# A minibinder for a LIM zinc-binding domain-containing protein

The target is a LIM zinc-binding domain-containing protein from Chromadorea.

Target sequence: MEHCAAAVDRRLCPHCNGSINDQVRRREIDEDAILALNRLWHPDHFICNACRRPIRQTFQVADNHPYCVHCFASKFNPKCAGCHETLIDSCLLAFDRHWHPRCFCCSTCNMPLPNGEYYVVDDKPYDRDCHWLKRLEKREHMDREKM

Starting binder: RHSPYIYLSVFDIIKKVQRLFIDKGLAENPKSIFLEVTQEPNFYIFIVTVPTKEGIRRYIVEARLSKEEEGGILFQPATLKVREIQ

Here is the predicted structure of the unmutated complex.
């Protein structure tokens, strides 16, 4: 039994199949009805598929289920390449990996790189000073090999 | 010289969208703005629903994330582009 979207009664809350028309007239969307997923929902019935709390302001969809933004991030965001924890807040992209700023560190001194800026030697990140020392170290090694 | 991409959290971008709607007079209260978020590789799409005296108005907001080029050009904040929909 297949039906197009026109067969779905948009006036009925998908959770309880109850009418929503009176609530739409109030103009206060967070108190009367939620317009989401091309349907109208009673506010307490539009719930996050993970934490089971009503979604009041923001959501994302996965597998046709709504999630509040925090639960979506916790479940689906990439993991930090340094600490392997899920990245919730703003992060850095480097070496095709995602990093907490505190986890993206100089390969010599292991301190977080200032403002995320870095220099590359042999596919590893360095702060400015350590990169100079590493370049000098490489040059001295190469000079000995020529001898 | 390299700078990593700075990926703003979705929460930071949501705050920017809410602020934009307040500053443009499209909404009076950030708590009344209802947002569906869709993430794409280099941008976010928001479907924004705002109650008004005349009823519900809906918008699409595209938030493009600036992307660092090789050679140390720093990543810039998202650029927001708003279009009302029916």
């Amino acid at each position: 039994m297949e039906h197009c979207a026109a067969a779905v009664d948009r006036r009925l809350c998908p959770h309880c199949n109850g009418s929503i028309n009176d609530q739409v007239r109030r103009r206060e969307i967070d108190e009367d009805a939620i317009l989401a997923l091309n349907r109208l929902w009673h506010p307490d019935h539009f719930i996050c598929n993970a934490c089971r709390r009503p979604i009041r302001q923001t959501f994302q969809v996965a597998d046709n289920h709504p999630y509040c933004v925090h639960c979506f991030a916790s479940k689906f965001n990439p993991k930090c390449a340094g600490c392997h924890e899920t990245l919730i807040d703003s992060c850095l992209l480097a070496f095709d990996r995602h990093w907490h700023p505190r986890c993206f560190c100089c390969s010599t001194c292991n301190m977080p790189l200032p403002n995320g800026e870095y220099y590359v030697v042999d596919d590893k990140p360095y702060d400015r000073d350590c990169h100079w020392l590493k370049r000098l170290e490489k040059r001295e090694h190469m000079d000995r090999e020529k001898m | 010289r390299h700078s990593p991409y700075i990926y703003l959290s979705v929460f930071d971008i949501i705050k920017k969208v809410q602020r934009l709607f307040i500053d443009k007079g499209l909404a009076e209260n950030p708590k009344s703005i209802f947002l569906e978020v869709t993430q794409e590789p280099n941008f976010y799409i928001f479907i924004v629903t705002v109650p008004t005296k005349e009823g519900i108005r809906r918008y699409i907001v595209e938030a493009r994330l600036s992307k660092e080029e090789e050679g140390g050009i720093l990543f810039q904040p998202a650029t927001l582009k708003v279009r009302e929909i029916q």

All structures and outcomes described here are computed predictions, and none comes from an experiment.

## The binder's N-terminal loop

The first round makes the binder mutation S3D, and the model finds the variant less likely to bind than the starting design. Serine and aspartate alike only brush the target's G116, E117 and Y118. The binder's R1 gains a salt bridge to E117, while its F11 loses contact with the target's H70. A negative charge so near E117 may be unwelcome, although the contacts do not establish this. The starting design remains the current lead.

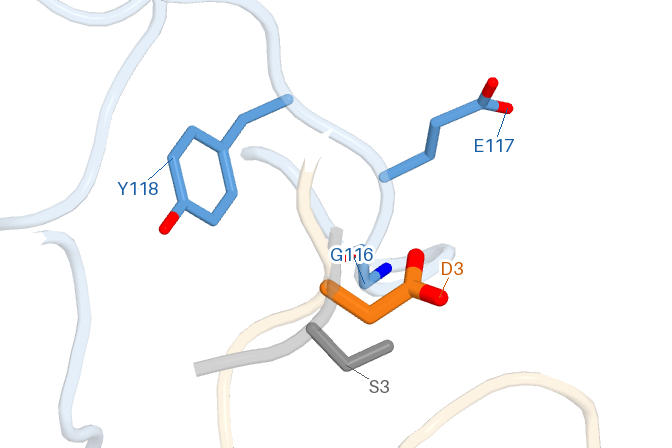
S3D beside the target's G116, E117 and Y118, with the old side chain in gray, the new one in orange and target residues in blue. In every panel, a dashed line is a polar contact in that particular model; the text follows the consensus of the predictions, so the two can differ.

R1G, at the tip of the same loop, makes the binder more likely to bind, by the model. The arginine rests against the target's Y119, whereas glycine only grazes E117, Y118 and Y119. The binder's P4 trades contact with the target's G116 for P114, and its H2 leaves V120. Removing a long, flexible side chain may let the terminus settle more comfortably. This variant becomes the current lead.

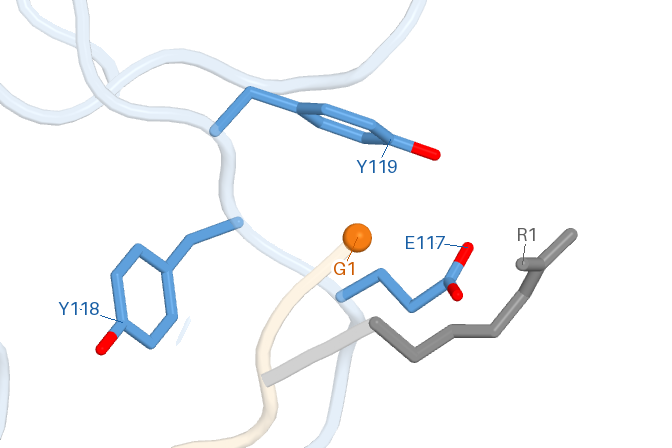
R1G near the target's E117, Y118 and Y119.

## Along the target's Q57 to Q60 segment

With K31T, in the loop before the binder's second strand, binding is predicted to be less likely than for the current lead. Both residues form a backbone hydrogen bond to the target's Q57, so the contacts leave the decline unexplained. Lysine is kept.

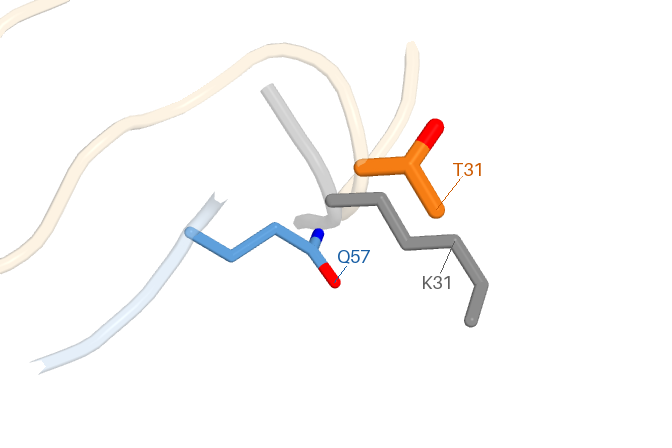
K31T next to the target's Q57.

V37A, in the second strand itself, is far less likely to bind, by the model. Valine pairs its backbone with the target's F59 and lies against Q60, but the alanine variant cannot be placed on the target with confidence. Valine's branched side chain favors an extended strand, and trimming it probably sacrifices both that preference and some packing. The mutation is dropped.

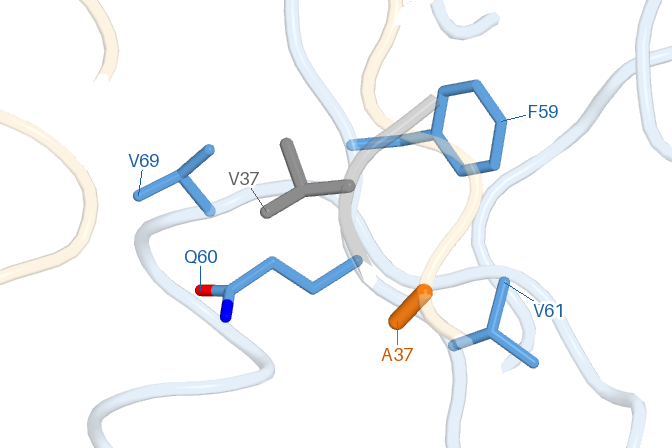
V37A among the target's F59, Q60, V61 and V69.

## The turn facing D89 and S90

S9K alters the loop leading into the binder's first helix, and the predicted chance of binding falls sharply. Serine sits against the target's D89 and makes a backbone hydrogen bond to S90. Lysine might seem a natural partner for D89, yet it makes only glancing contact. The binder shifts, its H2 loses backbone pairing with the target's Y118, and its P4 leaves F104 and P114. The current lead stands.

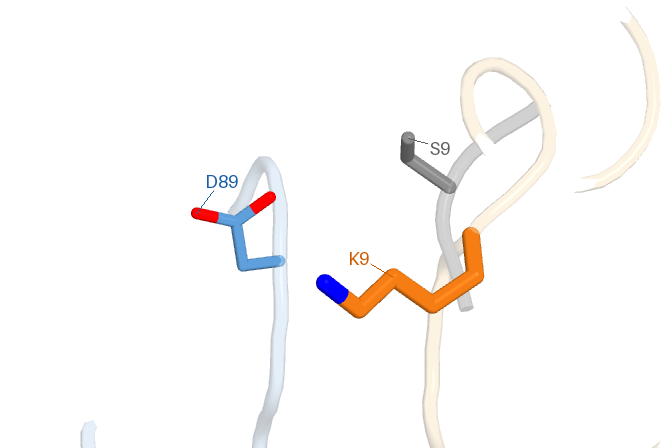
S9K near the target's D89, with the old binder laid onto the new pose.

The model also judges D12L, early in that helix, far less likely to bind. The aspartate hydrogen-bonds to the target's S90, and with leucine no reliable complex emerges. Leucine's side chain cannot make such a bond. It also gives up a negative charge that often stabilizes a helix's first turn, so the cost may lie partly within the binder. D12 stays.

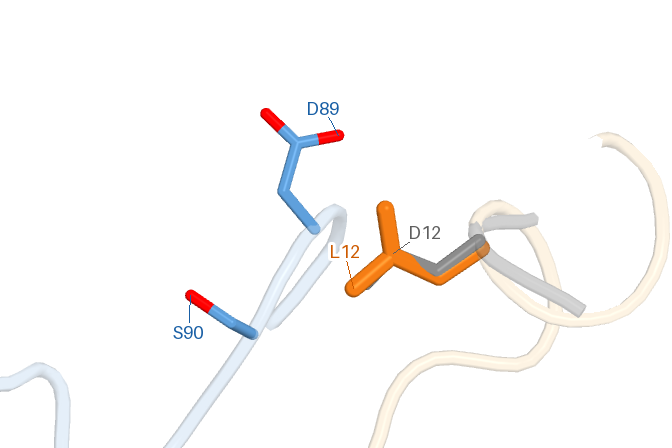
D12L beside the target's D89 and S90.

L8R, in the preceding loop, leaves the binder much less likely to bind in the prediction. Either side chain has only marginal contact with the target's S90, so the interface offers no explanation. Leucine may help hold the binder's own fold together, and it is retained.

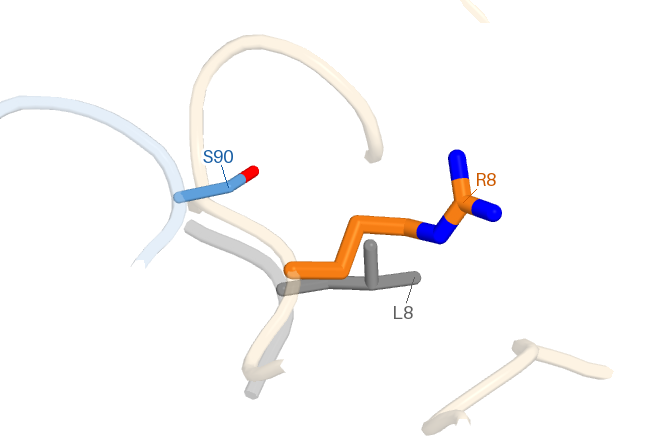
L8R near the target's S90.

## The second strand and the start of the first helix

The next round tries E36Y in the second strand, which the model rates far less likely to bind. Glutamate lies against the target's F59, a neighbor that might appear to invite an aromatic partner. The tyrosine variant, however, has no dependable placement. Its rigid ring may fit poorly where a flexible side chain can adapt, and the mutation is discarded.

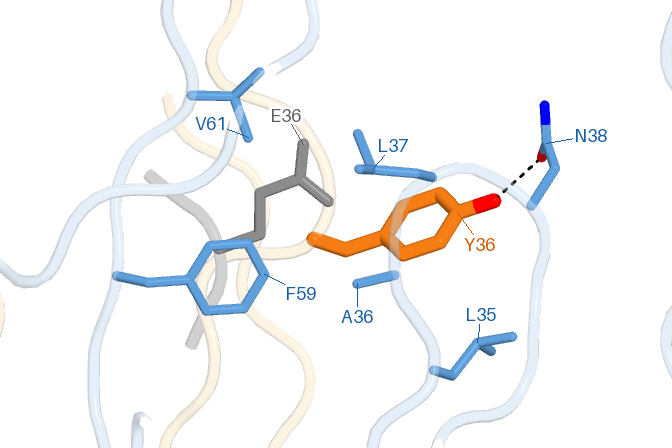
E36Y near the target's L35, A36, L37, N38, F59 and V61.

Back at the turn, S9A makes binding much less likely, by the model. Serine's contacts with the target's D89 and S90 give way to an uncertain pose. Alanine is small, so crowding cannot be the whole story at this position. Serine just before a helix often caps it through its hydroxyl, a role that neither alanine nor lysine can fill. The current lead is unchanged.

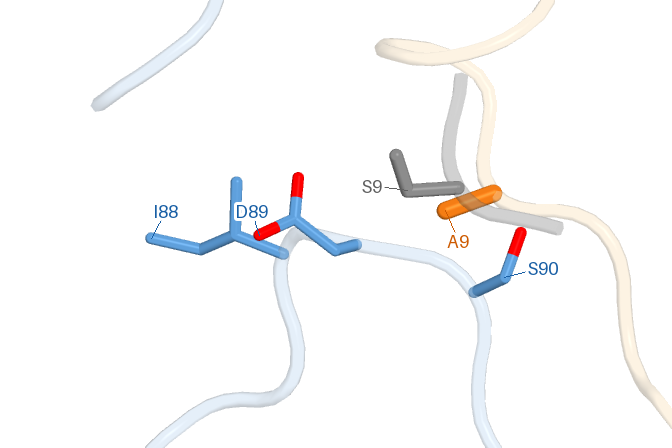
S9A beside the target's I88, D89 and S90.

V10Q, at the start of the helix, yields a design that the model considers more likely to bind. In the current lead, valine only skims the target's Q60 and V69. Glutamine reaches further, packing against Q60 and hydrogen-bonding to both Q60 and N77. Its amide can donate and accept hydrogen bonds, which plausibly suits these polar partners.

Other contacts adjust as well. The binder's Y7 meets the target's H98, and its E36 bonds to the backbone of L37. Its F34 exchanges the target's F46 and I55 for A36, and its F11 leaves H70. The variant, carrying R1G and V10Q, becomes the current lead.

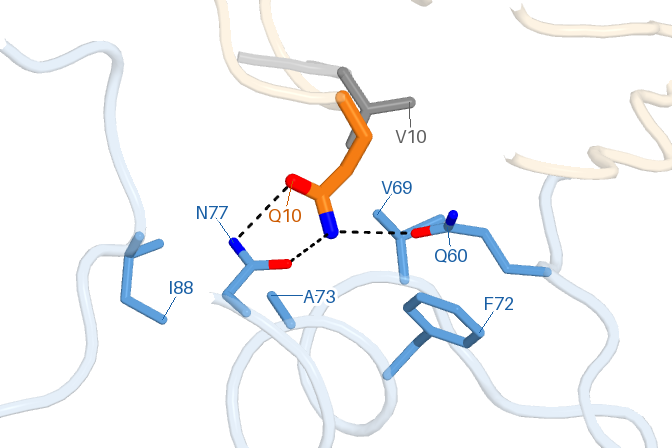
V10Q among the target's Q60, V69, F72, A73, N77 and I88.

L35M, in the second strand, is predicted to be far less likely to bind than this new lead. Leucine packs against the target's T58 while its backbone pairs with Q57 and F59. With methionine the binder docks differently, and residue 35 pairs with the target's C91 instead. Greasy character alone is evidently not enough, and leucine's branched shape may matter. L35 is kept.

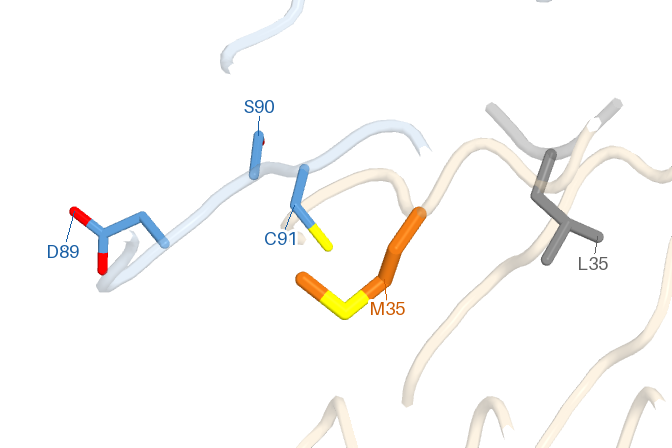
L35M near the target's D89, S90 and C91, with the old binder laid onto the new pose.

## Around the target's C91 to L93 strand

Y5R, in the binder's first strand, leaves the modelled likelihood of binding about the same. Arginine preserves both the backbone pairing and the packing with the target's L93, and elsewhere the binder's I56 picks up the target's R26. Backbone bonds are available to either residue, and arginine's long stem can probably stand in for the ring. With no clear gain, tyrosine stays.

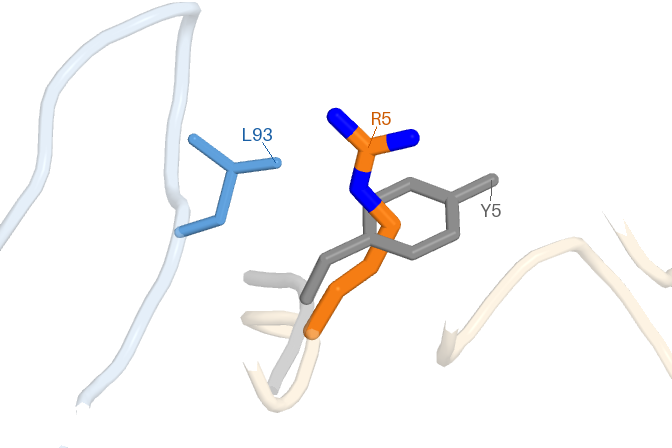
Y5R against the target's L93.

Further along, Y7W is about as likely to bind as the current lead, by the model. Tryptophan keeps tyrosine's backbone pairing with the target's C91 and its packing against C91 and H98, and also reaches P78. Meanwhile the binder's F34 loses the target's A36, and its E36 loses L37. These changes may offset one another, and the mutation is not adopted.

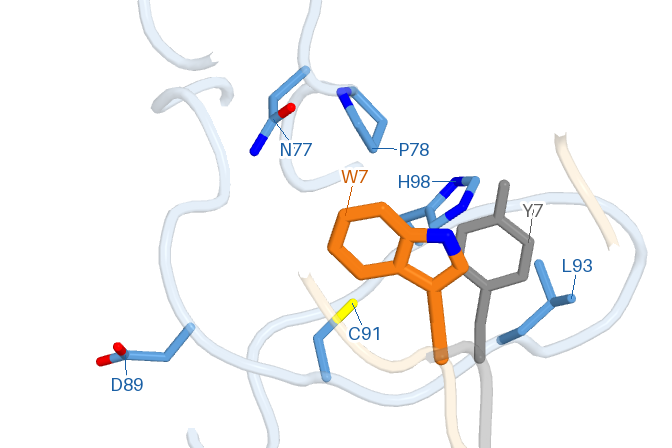
Y7W among the target's N77, P78, D89, C91, L93 and H98.

S9Y, just beyond the strand, sharply lowers the predicted likelihood of binding. Tyrosine gives up serine's contact with the target's D89 and lies against P78 and C91. The binder's D12 bonds to the backbone of the target's S90 but comes close to the like-charged D89. The binder's P4, F34 and E36 also lose contacts. Lysine, alanine and tyrosine all fare poorly here, which suggests that the turn needs a small polar residue. Serine remains.

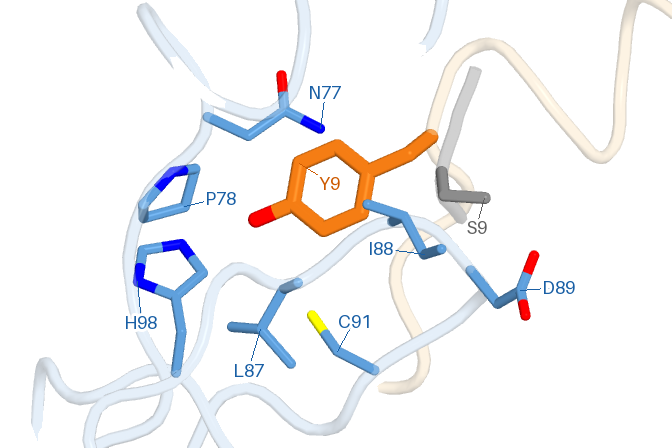
S9Y among the target's N77, P78, L87, I88, D89, C91 and H98.

## The paired strands and the loop beside Q57

For K31P, the model finds binding far less likely. In the current lead, the loop's lysine has only a light contact with the target's Q57, yet proline leaves the binder without a trustworthy pose. Threonine and proline both restrict the backbone more than lysine does, so the loop may need a shape that neither adopts easily. The mutation is rejected.

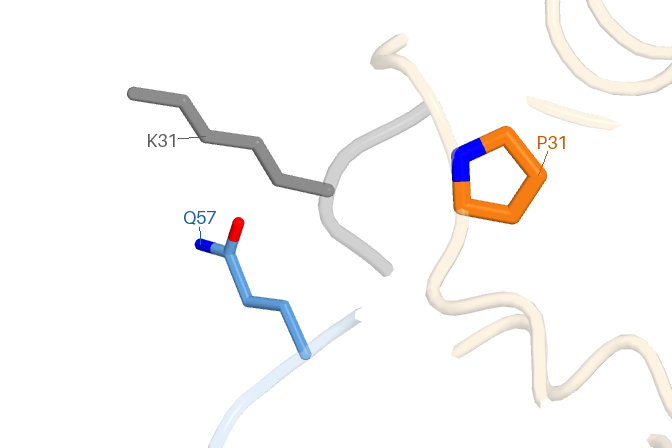
K31P next to the target's Q57.

L35N likewise gives a binder much less likely to bind, by the model. Asparagine retains contact with the target's T58, adds a hydrogen bond to it and still pairs with F59, but leucine's backbone pairing with Q57 disappears. The binder's P30 also loses its bond to Q57, while its F34 and V37 lose packing against the target's A36 and F59, respectively. The new polar bond apparently cannot make up for a loosened strand, so leucine stays.

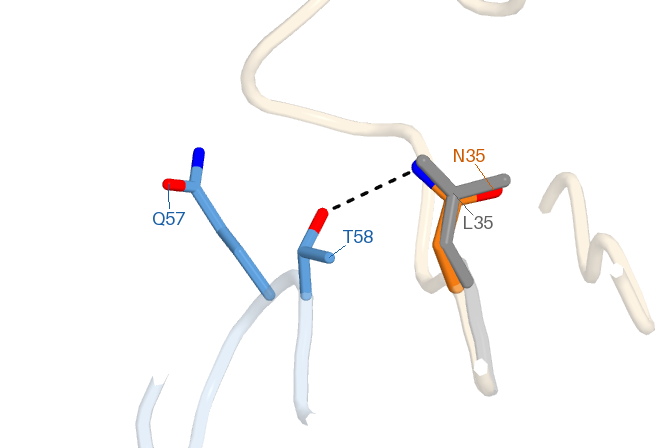
L35N beside the target's Q57 and T58.

I6L, in the first strand, makes no appreciable difference to the predicted chance of binding. Isoleucine lightly touches the target's C91 and L92, and leucine is just as peripheral to S90 and C91. Swapping these similar side chains seems to cost little, and the current lead is kept.

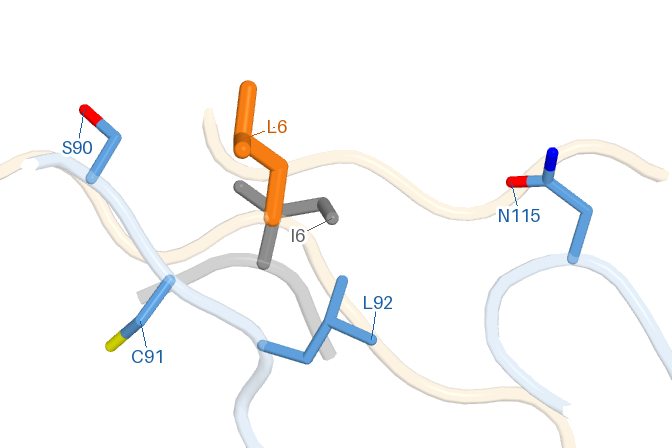
I6L near the target's S90, C91, L92 and N115.

With L35P, binding becomes far less likely according to the model. Leucine's backbone bonds to the target's Q57 and F59 and its packing on T58 are replaced by an unresolved pose. Proline lacks the backbone NH used in strand pairing and tends to kink a strand. Together with methionine and asparagine, it suggests that this site needs both a regular backbone and leucine's particular fit. The mutation is set aside.

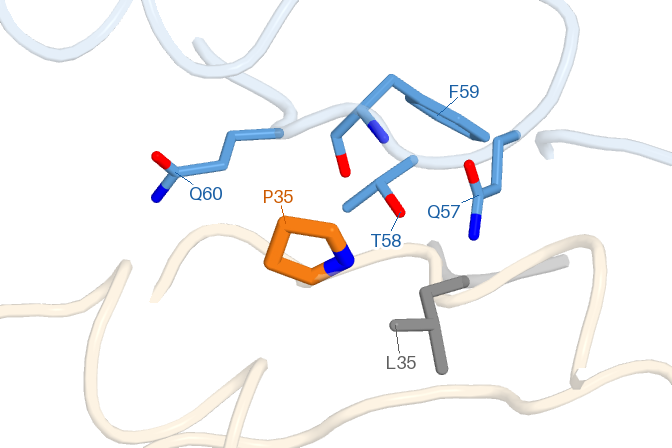
L35P beside the target's Q57, T58, F59 and Q60, with the variant laid onto the earlier design's pose.

## The interface as a whole

The best design overall carries R1G and V10Q. By the model it is far more likely to bind than the starting design, and its interface is predicted with confidence.

Final binder: GHSPYIYLSQFDIIKKVQRLFIDKGLAENPKSIFLEVTQEPNFYIFIVTVPTKEGIRRYIVEARLSKEEEGGILFQPATLKVREIQ

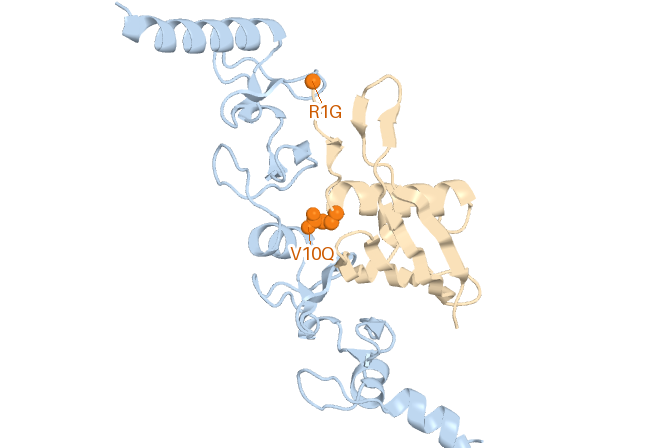
The final complex, with the target in pale blue, the binder in pale orange and side chains that differ from the start as orange spheres.

The predictions favor a binder that pairs its backbone with two of the target's strands. On one side, the binder's L35 and V37 run along the target's Q57 to V61, and both favor their original branched, hydrophobic side chains. Beside them, the binder's F34 supplies a ring against the target's I34, A36 and F59, and its flexible E36 reaches L37. On the other side, the binder's Y5 and Y7 pair with the target's L93 and C91, tolerating arginine and tryptophan respectively. The binder's H2 and P4 extend this contact to the target's Y118.

In the helix, the binder's F11 and I14 cover the target's V69, while position 10 favors a glutamine that reaches Q60 and N77. The models also prefer glycine to arginine at binder position 1, and favor keeping S3, L8, S9, D12 and K31 despite their modest contacts. They disfavor proline at 31 or 35, an aromatic ring at 36, and charges added at 3, 8 or 9, even where an opposite charge on the target lies nearby.